Fitting a minibinder to a bacterial RelE family toxin

The target, a bacterial toxin of the RelE family, poses a mixed chemical problem. Its exposed strands carry greasy leucines right beside charged arginines, so a binder has to cover the hydrocarbon without leaving those charges stranded.

The target sequence: MNYEVRLTSEAVKTLDRMDSKPEKHTCSRLHELSDDPLDPRLSKPLTDMEGLRSSRVGGWRILYTIDNSANAVIVLAVRPRGQAYRYLG

The starting binder, a helical protein of 93 residues: ESIKERLERLANFFLILMDFLEDEDEDEDNDNDNDDDARELAKAAANGDISDEEFVKRMKGLSKRQRKQIFKLFKEEFGSFLAPALDLMARKQ

Backbone model:
């Protein structure tokens, strides 16, 4: 584990509200990001927004930034993909 | 409101906006082609004057151009806020 993962209070609340399976997958992804937050298989950069990256985990999306001076992955938000998943049925 | 609360709110609404930009499956008429609706909605989201659910409902009623306008406005707000907010949070206890 190379980076400290820091979550906003709202991101923590979101994780606490998730069903156990997506919560487990999201936490596993956060652990992977702590080891390699720039891995293109785990996330993609937001080209218009320097330093911001998003990672999709099943029906959920993680928005985070990397603070290299603090050696931290700052998780800014975690949300379900409302539009895509509401209309999959 | 605290810097943390604003950062959390801006990040949350930014993710909602990303969903709409990636899923452009409908061409909406441009109601009066005015920027005021987009500006008001972006301001309401940034100020915490609108719930997530109501924001999504309002976004569905906007044209593609208005959605892109909101995203541009919100991206500017979020982008200009993010780096200073993270720096301040790291320096404060």
């Amino acid at each position: 584990m190379n980076y400290e993962v820091r979550l906003t209070s709202e991101a923590v609340k979101t994780l606490d509200r998730m069903d156990s399976k997506p919560e487990k997958h999201t936490c596993s992804r956060l652990h992977e990001l702590s080891d390699d937050p720039l891995d293109p298989r785990l996330s993609k950069p937001l080209t218009d927004m320097e330093g911001l990256r998003s990672s999709r985990v099943g029906g959920w999306r993680i928005l985070y930034t990397i603070d290299n001076s603090a050696n931290a992955v700052i998780v800014l938000a975690v949300r379900p993909r409302g539009q895509a998943y509401r209309y999959l049925g | 409101e605290s810097i943390k609360e604003r950062l959390e709110r801006l990040a949350n609404f930014f993710l909602i906006l990303m969903d709409f930009l990636e899923d452009e499956d409908e061409d909406e008429d441009n109601d009066n082609d005015n920027d005021d609706d987009a500006r008001e909605l972006a301001k309401a989201a940034a100020n915490g004057d609108i719930s997530d659910e109501e924001f999504v409902k309002r976004m569905k009623g906007l044209s593609k151009r208005q959605r892109k306008q909101i995203f541009k406005l919100f991206k500017e707000e979020f982008g200009s806020f993010l780096a200073p907010a993270l720096d301040l949070m790291a320096r404060k206890q």

All structures and binding effects here come from computer prediction, with no laboratory test behind them. Each mutant is built on the template, meaning the best design so far. Mutations are always in the binder, and the residues they touch belong to the target.

We begin with Ile16Asn/Asp19Leu in the binder's first helix, where Ile16 rests on target Arg79 and Asp19 on Arg81. Here the pair sharply lowers predicted binding. The mutant has no reliable bound position. Losing an acid beside the arginines may hurt, as may making Ile16 polar.

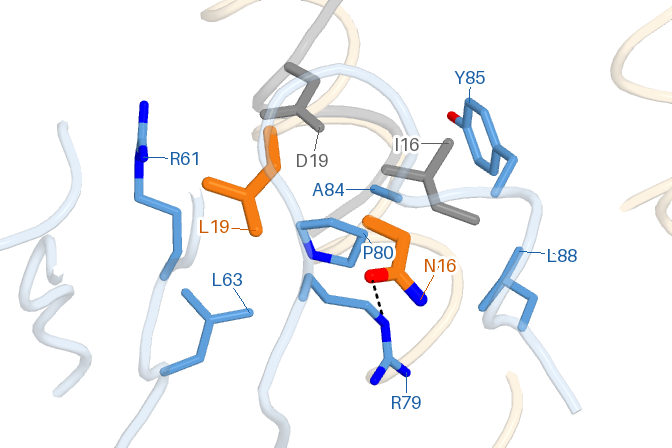
Ile16Asn/Asp19Leu near target Arg61, Arg79 and Ala84, with old side chains gray, new ones orange and target residues blue. Throughout, dashed lines are the polar contacts of just the one model drawn; the discussion ignores those that don't recur across predictions.

Val56Ile/Phe78Pro changes a valine with no steady contact and a fourth-helix ring lying against target Met49, Leu52 and Leu63. This variant is predicted to perform worse than the template. Its placement is uncertain, but proline removes the ring and tends to break helices, making it the likelier culprit.

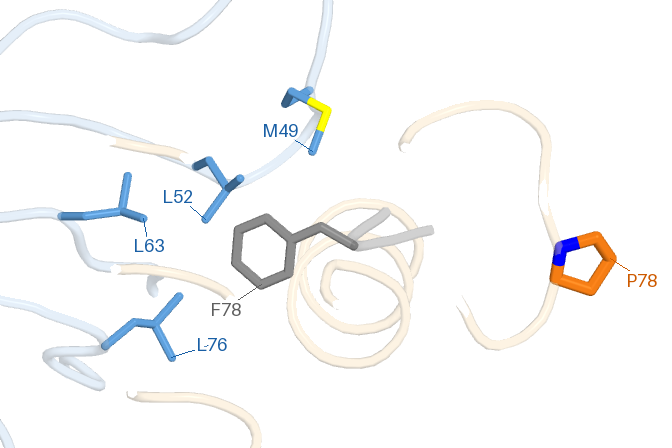
Phe78Pro, overlaid on the template's pose, with target Met49, Leu52 and Leu63.

Phe14Ser/Phe78Val replaces that ring along with Phe14, which covers target Leu46, Met49 and Leu63. One would expect this mutant to bind more weakly than the template. No dependable complex emerges, plausibly because two small side chains leave the greasy patch uncovered.

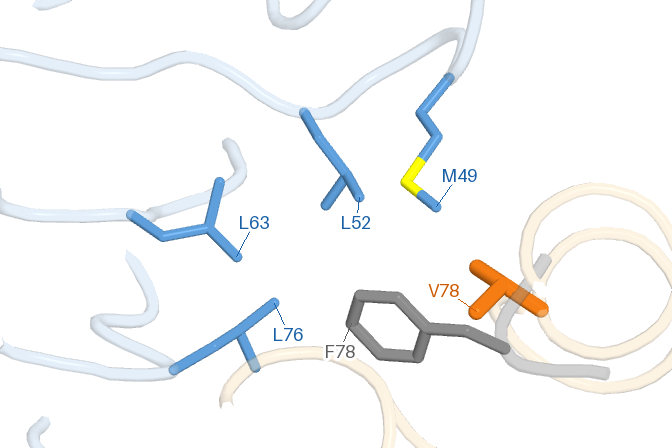
Phe78Val with target Met49, Leu52 and Leu63.

In Glu8Lys/Lys60Ile, the original glutamate touches target Thr8 and Glu10 and hydrogen bonds to the backbone of Ser9, while Lys60 grazes Arg86 and Tyr87. Our calculations indicate that the pair disfavors complex formation. The model cannot place it with confidence. Removing a like charge beside Glu10 sounds helpful, but the backbone bond may be worth more.

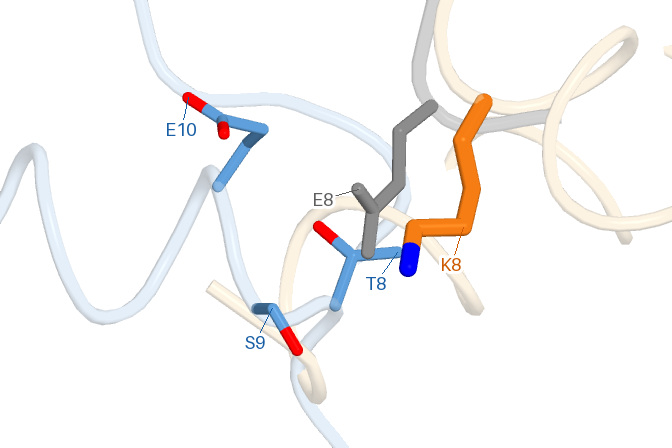
Glu8Lys, overlaid on the template's pose, with target Thr8, Ser9 and Glu10.

Asn12Val/Lys75Ile/Leu82Val alters three contacts: Asn12 hydrogen bonds to target Arg79, Lys75 pairs with Asp48 and leans on Met49, and Leu82 touches Leu52. Engagement with the target likely fades a great deal. With no trustworthy pose, blame is hard to assign, though three beta-branched residues could strain the helices.

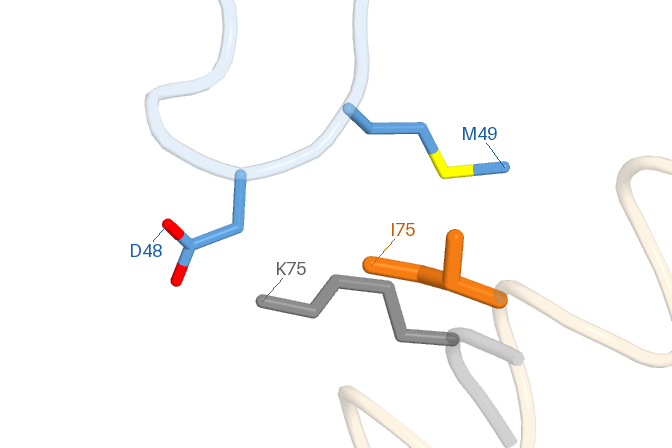
Lys75Ile with target Asp48 and Met49.

Next is Leu15Phe/Asp52Pro/Lys60Leu. Leu15 nestles among target Arg61, Leu63, Ala77, Val78 and Arg79, Asp52 in the third helix forms a salt bridge with Arg79, and Lys60 skims Arg86 and Tyr87. Here the trio lowers predicted binding. Pro52 and Leu60 find Tyr87 and Leu88, but the bridge is gone, Phe15 misses Arg61 and Val78, and the binder shifts, losing contact with Thr8, Ser9 and Leu76. The ring may be too bulky.

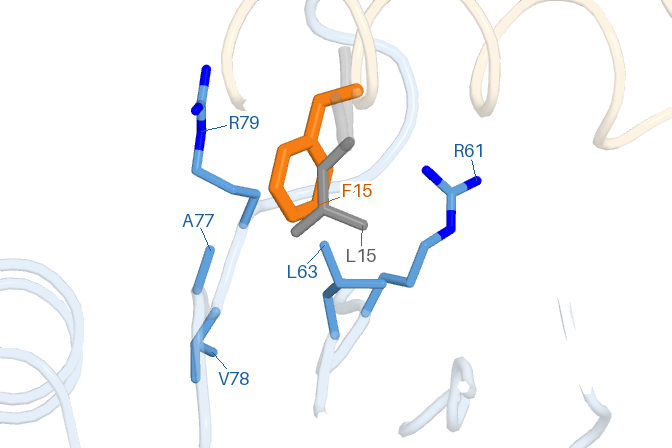
Leu15Phe with target Arg61, Leu63, Ala77, Val78 and Arg79.

Leu15Tyr/Ile16Tyr changes the same leucine and its neighbor on target Arg79. The computed performance is worse than the template's. Tyr15 hydrogen bonds to the backbone of Arg61 and Tyr16 reaches Gln83, Ala84 and Tyr87, yet the binder again shifts and binder Ala11 leaves Leu76. Both rings tried at 15 accompany this displacement, suggesting a leucine-sized space.

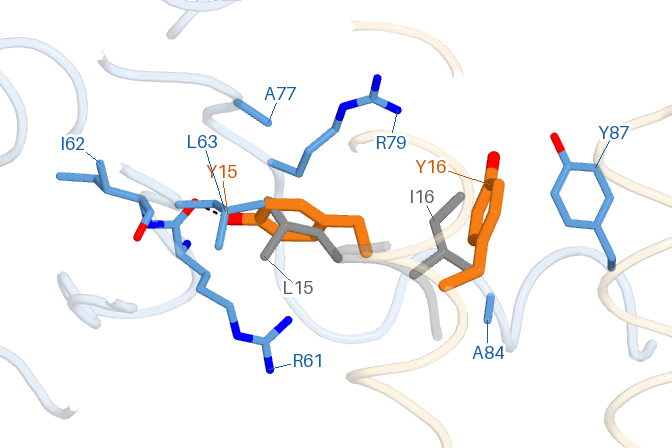
Leu15Tyr/Ile16Tyr with target Arg61, Leu63, Arg79, Ala84 and Tyr87.

Lys4Gln/Ala83Arg changes two residues that have no steady hold on the target. One would expect this mutant to bind more tightly, and it becomes the template. Gln4 brushes target Thr8 and Ser9, and Arg83 brushes Glu50. Attraction to that acid may help, but such light contacts explain little.

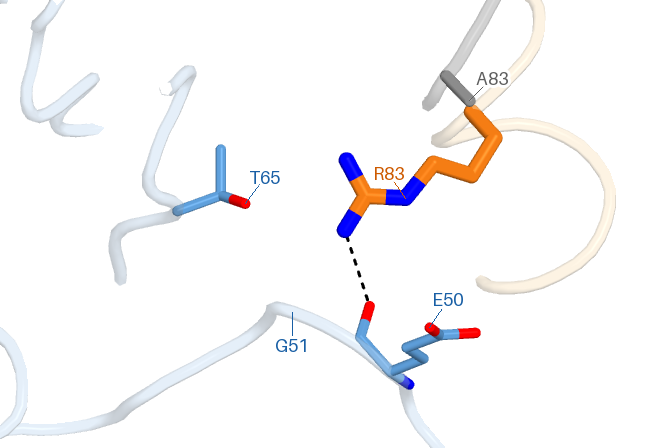
Ala83Arg with target Glu50, Gly51 and Thr65.

In Leu7Met/Asp52Glu/Arg91Tyr, Leu7 starts on target Leu76, Asp52 bridges to Arg79, and Arg91 has no lasting partner. Our calculations indicate that the set favors complex formation, so all three carry forward. The contacts are unchanged. Longer, more flexible side chains at 7 and 52 might reach the same partners more comfortably.

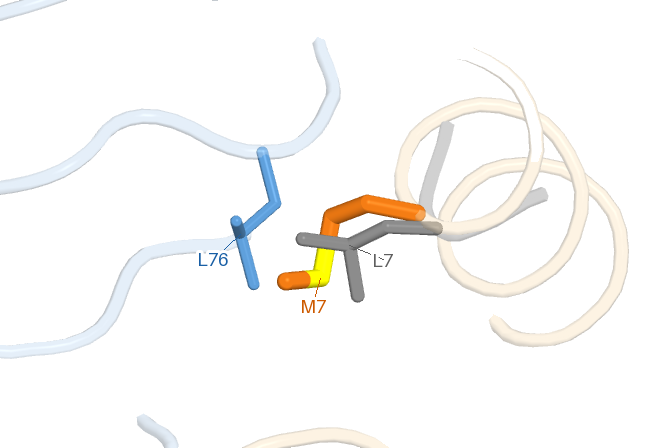
Leu7Met with target Leu76.

Phe20Val/Lys75Ile replaces a ring that now lies on target Tyr85, plus the lysine that holds Asp48, Met49 and the backbone of Thr47. Engagement likely weakens. Val20 only grazes Ala84, Ile75 keeps just Thr47, and binder Phe78 and Leu82 leave Met49 and Leu52. Giving up the aromatic contact is one plausible cost.

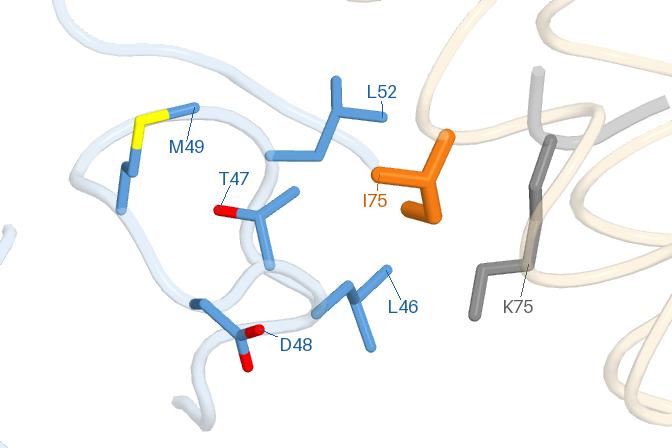
Lys75Ile with target Thr47, Asp48 and Met49.

Met59Ala/Glu76Arg involves two binder residues without regular target contacts. Here the pair keeps predicted binding about steady, and the template stays. Neither replacement reaches the target, and binder Leu82 slips off Leu52 at no apparent cost.

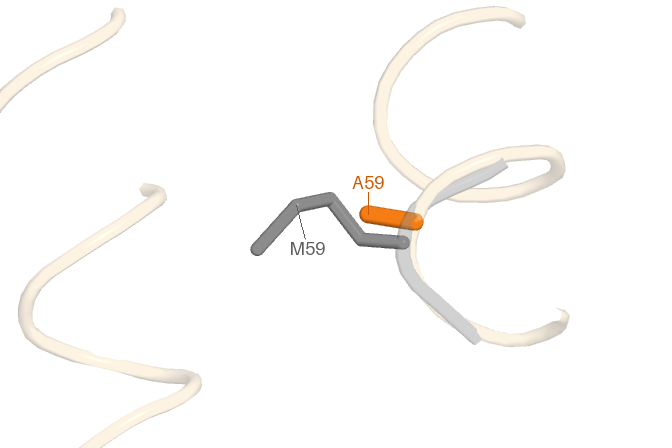
Met59Ala, with no target residue near enough to draw.

Asp23Asn/Lys75Ile changes a loop residue that skims target Tyr85, together with the lysine bridging to Asp48. This variant is predicted to do worse than the template. Asn23 settles on Tyr85 with a backbone hydrogen bond, while Ile75 touches only Thr47. Binder Asn12 loses Arg79, and Phe78 loses Met49 and Leu63, which may outweigh the gain.

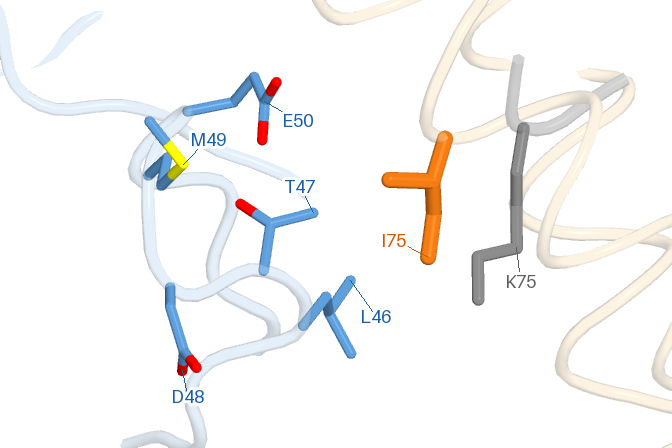
Lys75Ile with target Leu46, Thr47, Asp48 and Met49.

In Met18His/Lys92Arg, the methionine lies across target Leu46 and Arg61, and Lys92 has no steady partner. One would expect weaker binding than with the template. His18 keeps Leu46 and hydrogen bonds to Arg61, but binder Leu15 loses Arg61 and Phe78 loses Leu63. Arg92 stays clear. A rigid polar ring probably fills this spot less well than a pliable methionine.

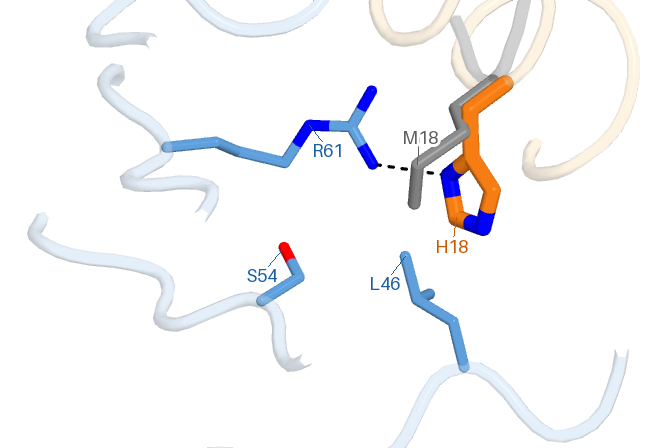
Met18His with target Leu46, Ser54 and Arg61.

Gln4Glu/Ala11Ser/Glu52Lys changes a glutamine with no firm contact, an alanine against target Leu76, and the acid paired with Arg79. Our calculations indicate that the set disfavors binding. Glu4 brushes Ser9, Ser11 brings a hydroxyl to greasy Leu76, and Lys52 puts a positive charge beside Arg79. Turning a salt bridge into repulsion is the most obvious suspect.

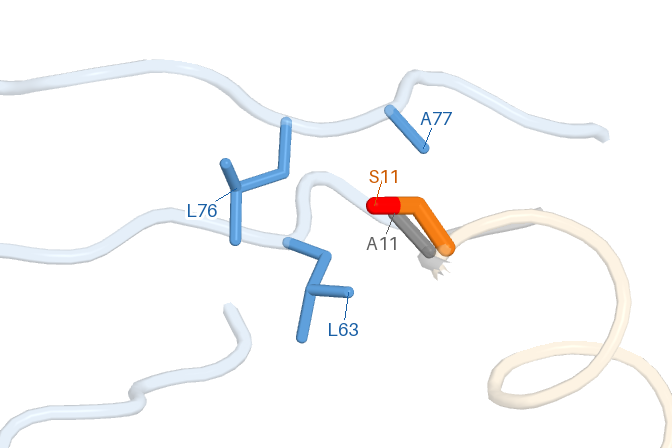
Ala11Ser with target Leu63, Leu76 and Ala77.

Phe78Tyr/Gly79Asp alters the ring on target Met49, Leu52 and Leu63 and a glycine that just meets Met49. Engagement likely falls steeply. Tyr78 loses Leu63, Asp79 finds no partner, binder Phe14 leaves Leu46, and Lys75 loses its bonds to Thr47 and Asp48. Adding a hydroxyl and a charge at a hydrophobic patch probably unsettles the whole area.

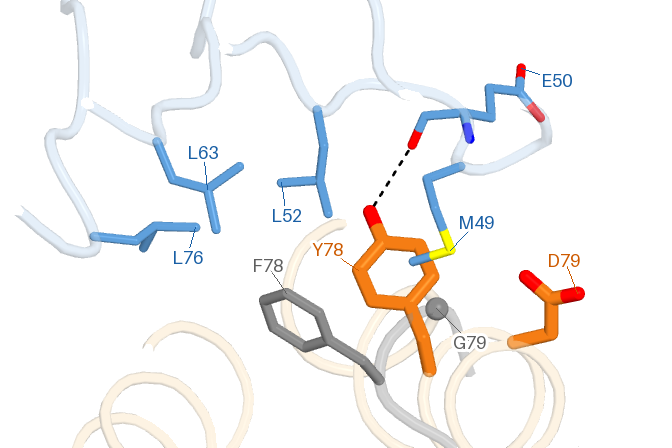
Phe78Tyr/Gly79Asp with target Met49, Glu50, Leu52 and Leu63.

Gln4Val/Lys75Ile pairs a change at the unattached glutamine with replacement of the lysine on target Thr47, Asp48 and Met49. Here the combination raises predicted binding and becomes the template. Val4 makes no steady contact, and Ile75 rests on Thr47. Binder Phe14 gains Leu52, Leu15 gains Val78 and Met18 gains Ser54, though Asn12 and Phe78 shed the same contacts as with Asp23Asn/Lys75Ile. The first helix may sit better. Since Lys75Ile also appears in three poorer mutants, its effect seems to depend on its company.

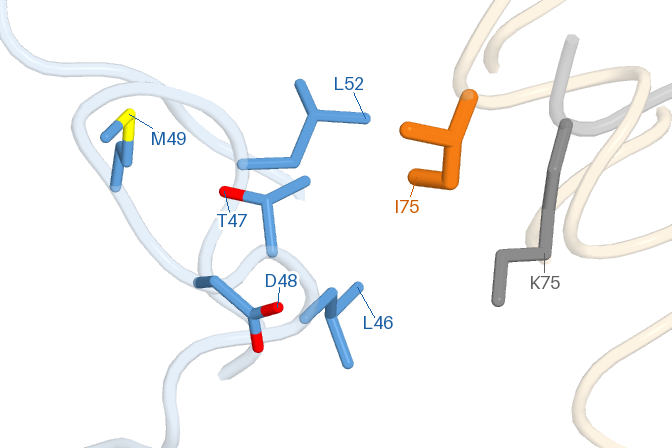
Lys75Ile with target Leu46, Thr47, Met49 and Leu52.

In Asp23Asn/Lys60Ala, the aspartate skims target Tyr85 and the lysine now lies against Leu88. This variant is predicted to outperform the template and replaces it. Asn23 and Ala60 keep those same contacts, so the cause is unclear. Removing a charge beside Leu88 might help, although isoleucine and leucine at 60 belonged to poorer mutants, as did Asn23 on an earlier template.

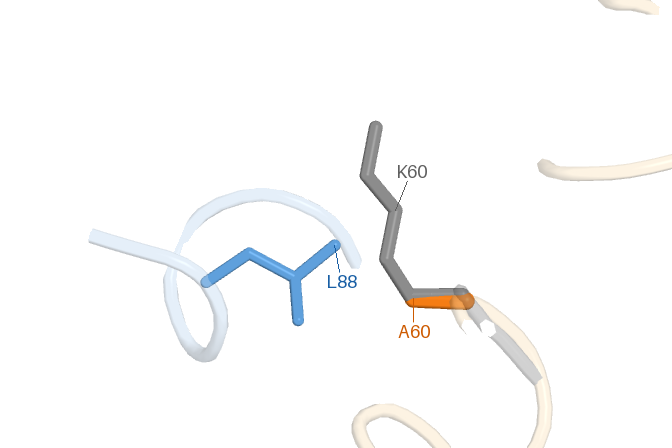
Lys60Ala with target Leu88.

Glu52Phe/Phe71His replaces the acid that bridges to target Arg79 and hydrogen bonds to Tyr87, plus a ring that grazes Leu46. One would expect this mutant to bind less tightly. Phe52 still touches Tyr87 but makes neither polar bond, and His71 grazes Leu46 as before. Proline, lysine and phenylalanine at 52 all accompany predicted losses, suggesting that Arg79 wants an acid.

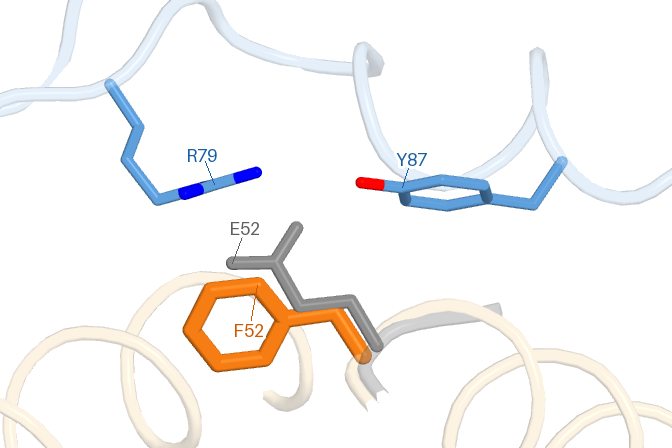
Glu52Phe with target Arg79 and Tyr87.

Met59Ala/Lys68Glu changes two residues with no consistent target contact. Our calculations indicate that the pair is roughly neutral toward complex formation, and it is not kept. Both new side chains stay out of the interface, which probably explains the indifference.

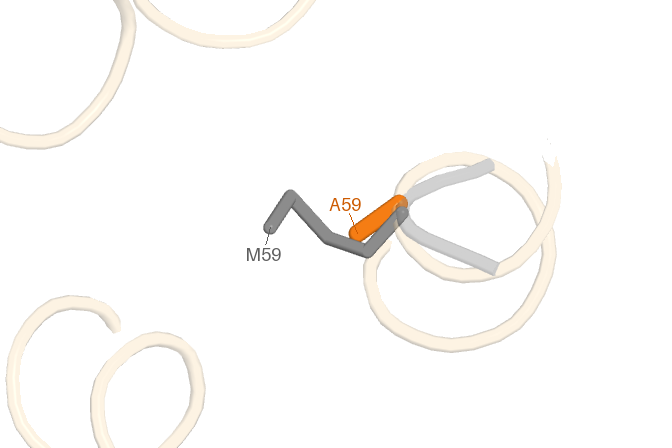
Met59Ala, again with no target residue close enough to show.

The best design overall is therefore the template that gained Asp23Asn/Lys60Ala. Relative to the start, it carries Lys4Val/Leu7Met/Asp23Asn/Asp52Glu/Lys60Ala/Lys75Ile/Ala83Arg/Arg91Tyr. Its predicted binding is far better, and its interface is modelled with confidence.

Its sequence: ESIVERMERLANFFLILMDFLENEDEDEDNDNDNDDDARELAKAAANGDISEEEFVKRMAGLSKRQRKQIFKLFIEEFGSFLRPALDLMAYKQ

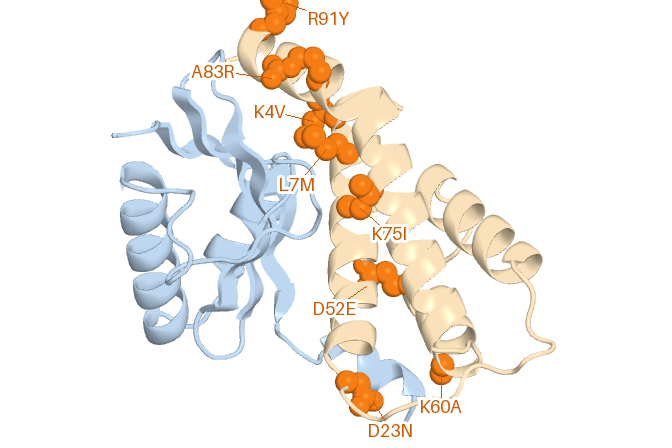
The final complex, with the target pale blue, the binder pale orange and side chains that differ from the start as orange spheres.

What does this target want? Mutations always came in groups, so single positions remain inferences, but the predictions favor a hydrophobic center. Binder Phe14, Leu15, Met18 and Phe78 together cover target Leu46, Leu52, Leu63 and Ala77, while Met7 and Ala11 meet Leu76. Alongside, Phe20, Val56 and Ala60 lie against the target's last helix around Tyr85 and Leu88, and Leu86 and Met89 reach Ile74.

Around that center, the predictions favor complementary charges: binder Asp19 and Glu22 for target Arg61, Glu22 also for Arg81, an acid at 52 for Arg79, and Arg83 for Asp67. Binder Glu8 holds the backbone of Ser9 and Glu10, whereas the salt bridge from position 75 appears dispensable in the right setting. The predictions argue against aromatic rings at 15, smaller side chains at 14, 20 or 78, polar groups at 11, 18 or 78, proline in the contacting helices, and leaving the target's arginines without their acids.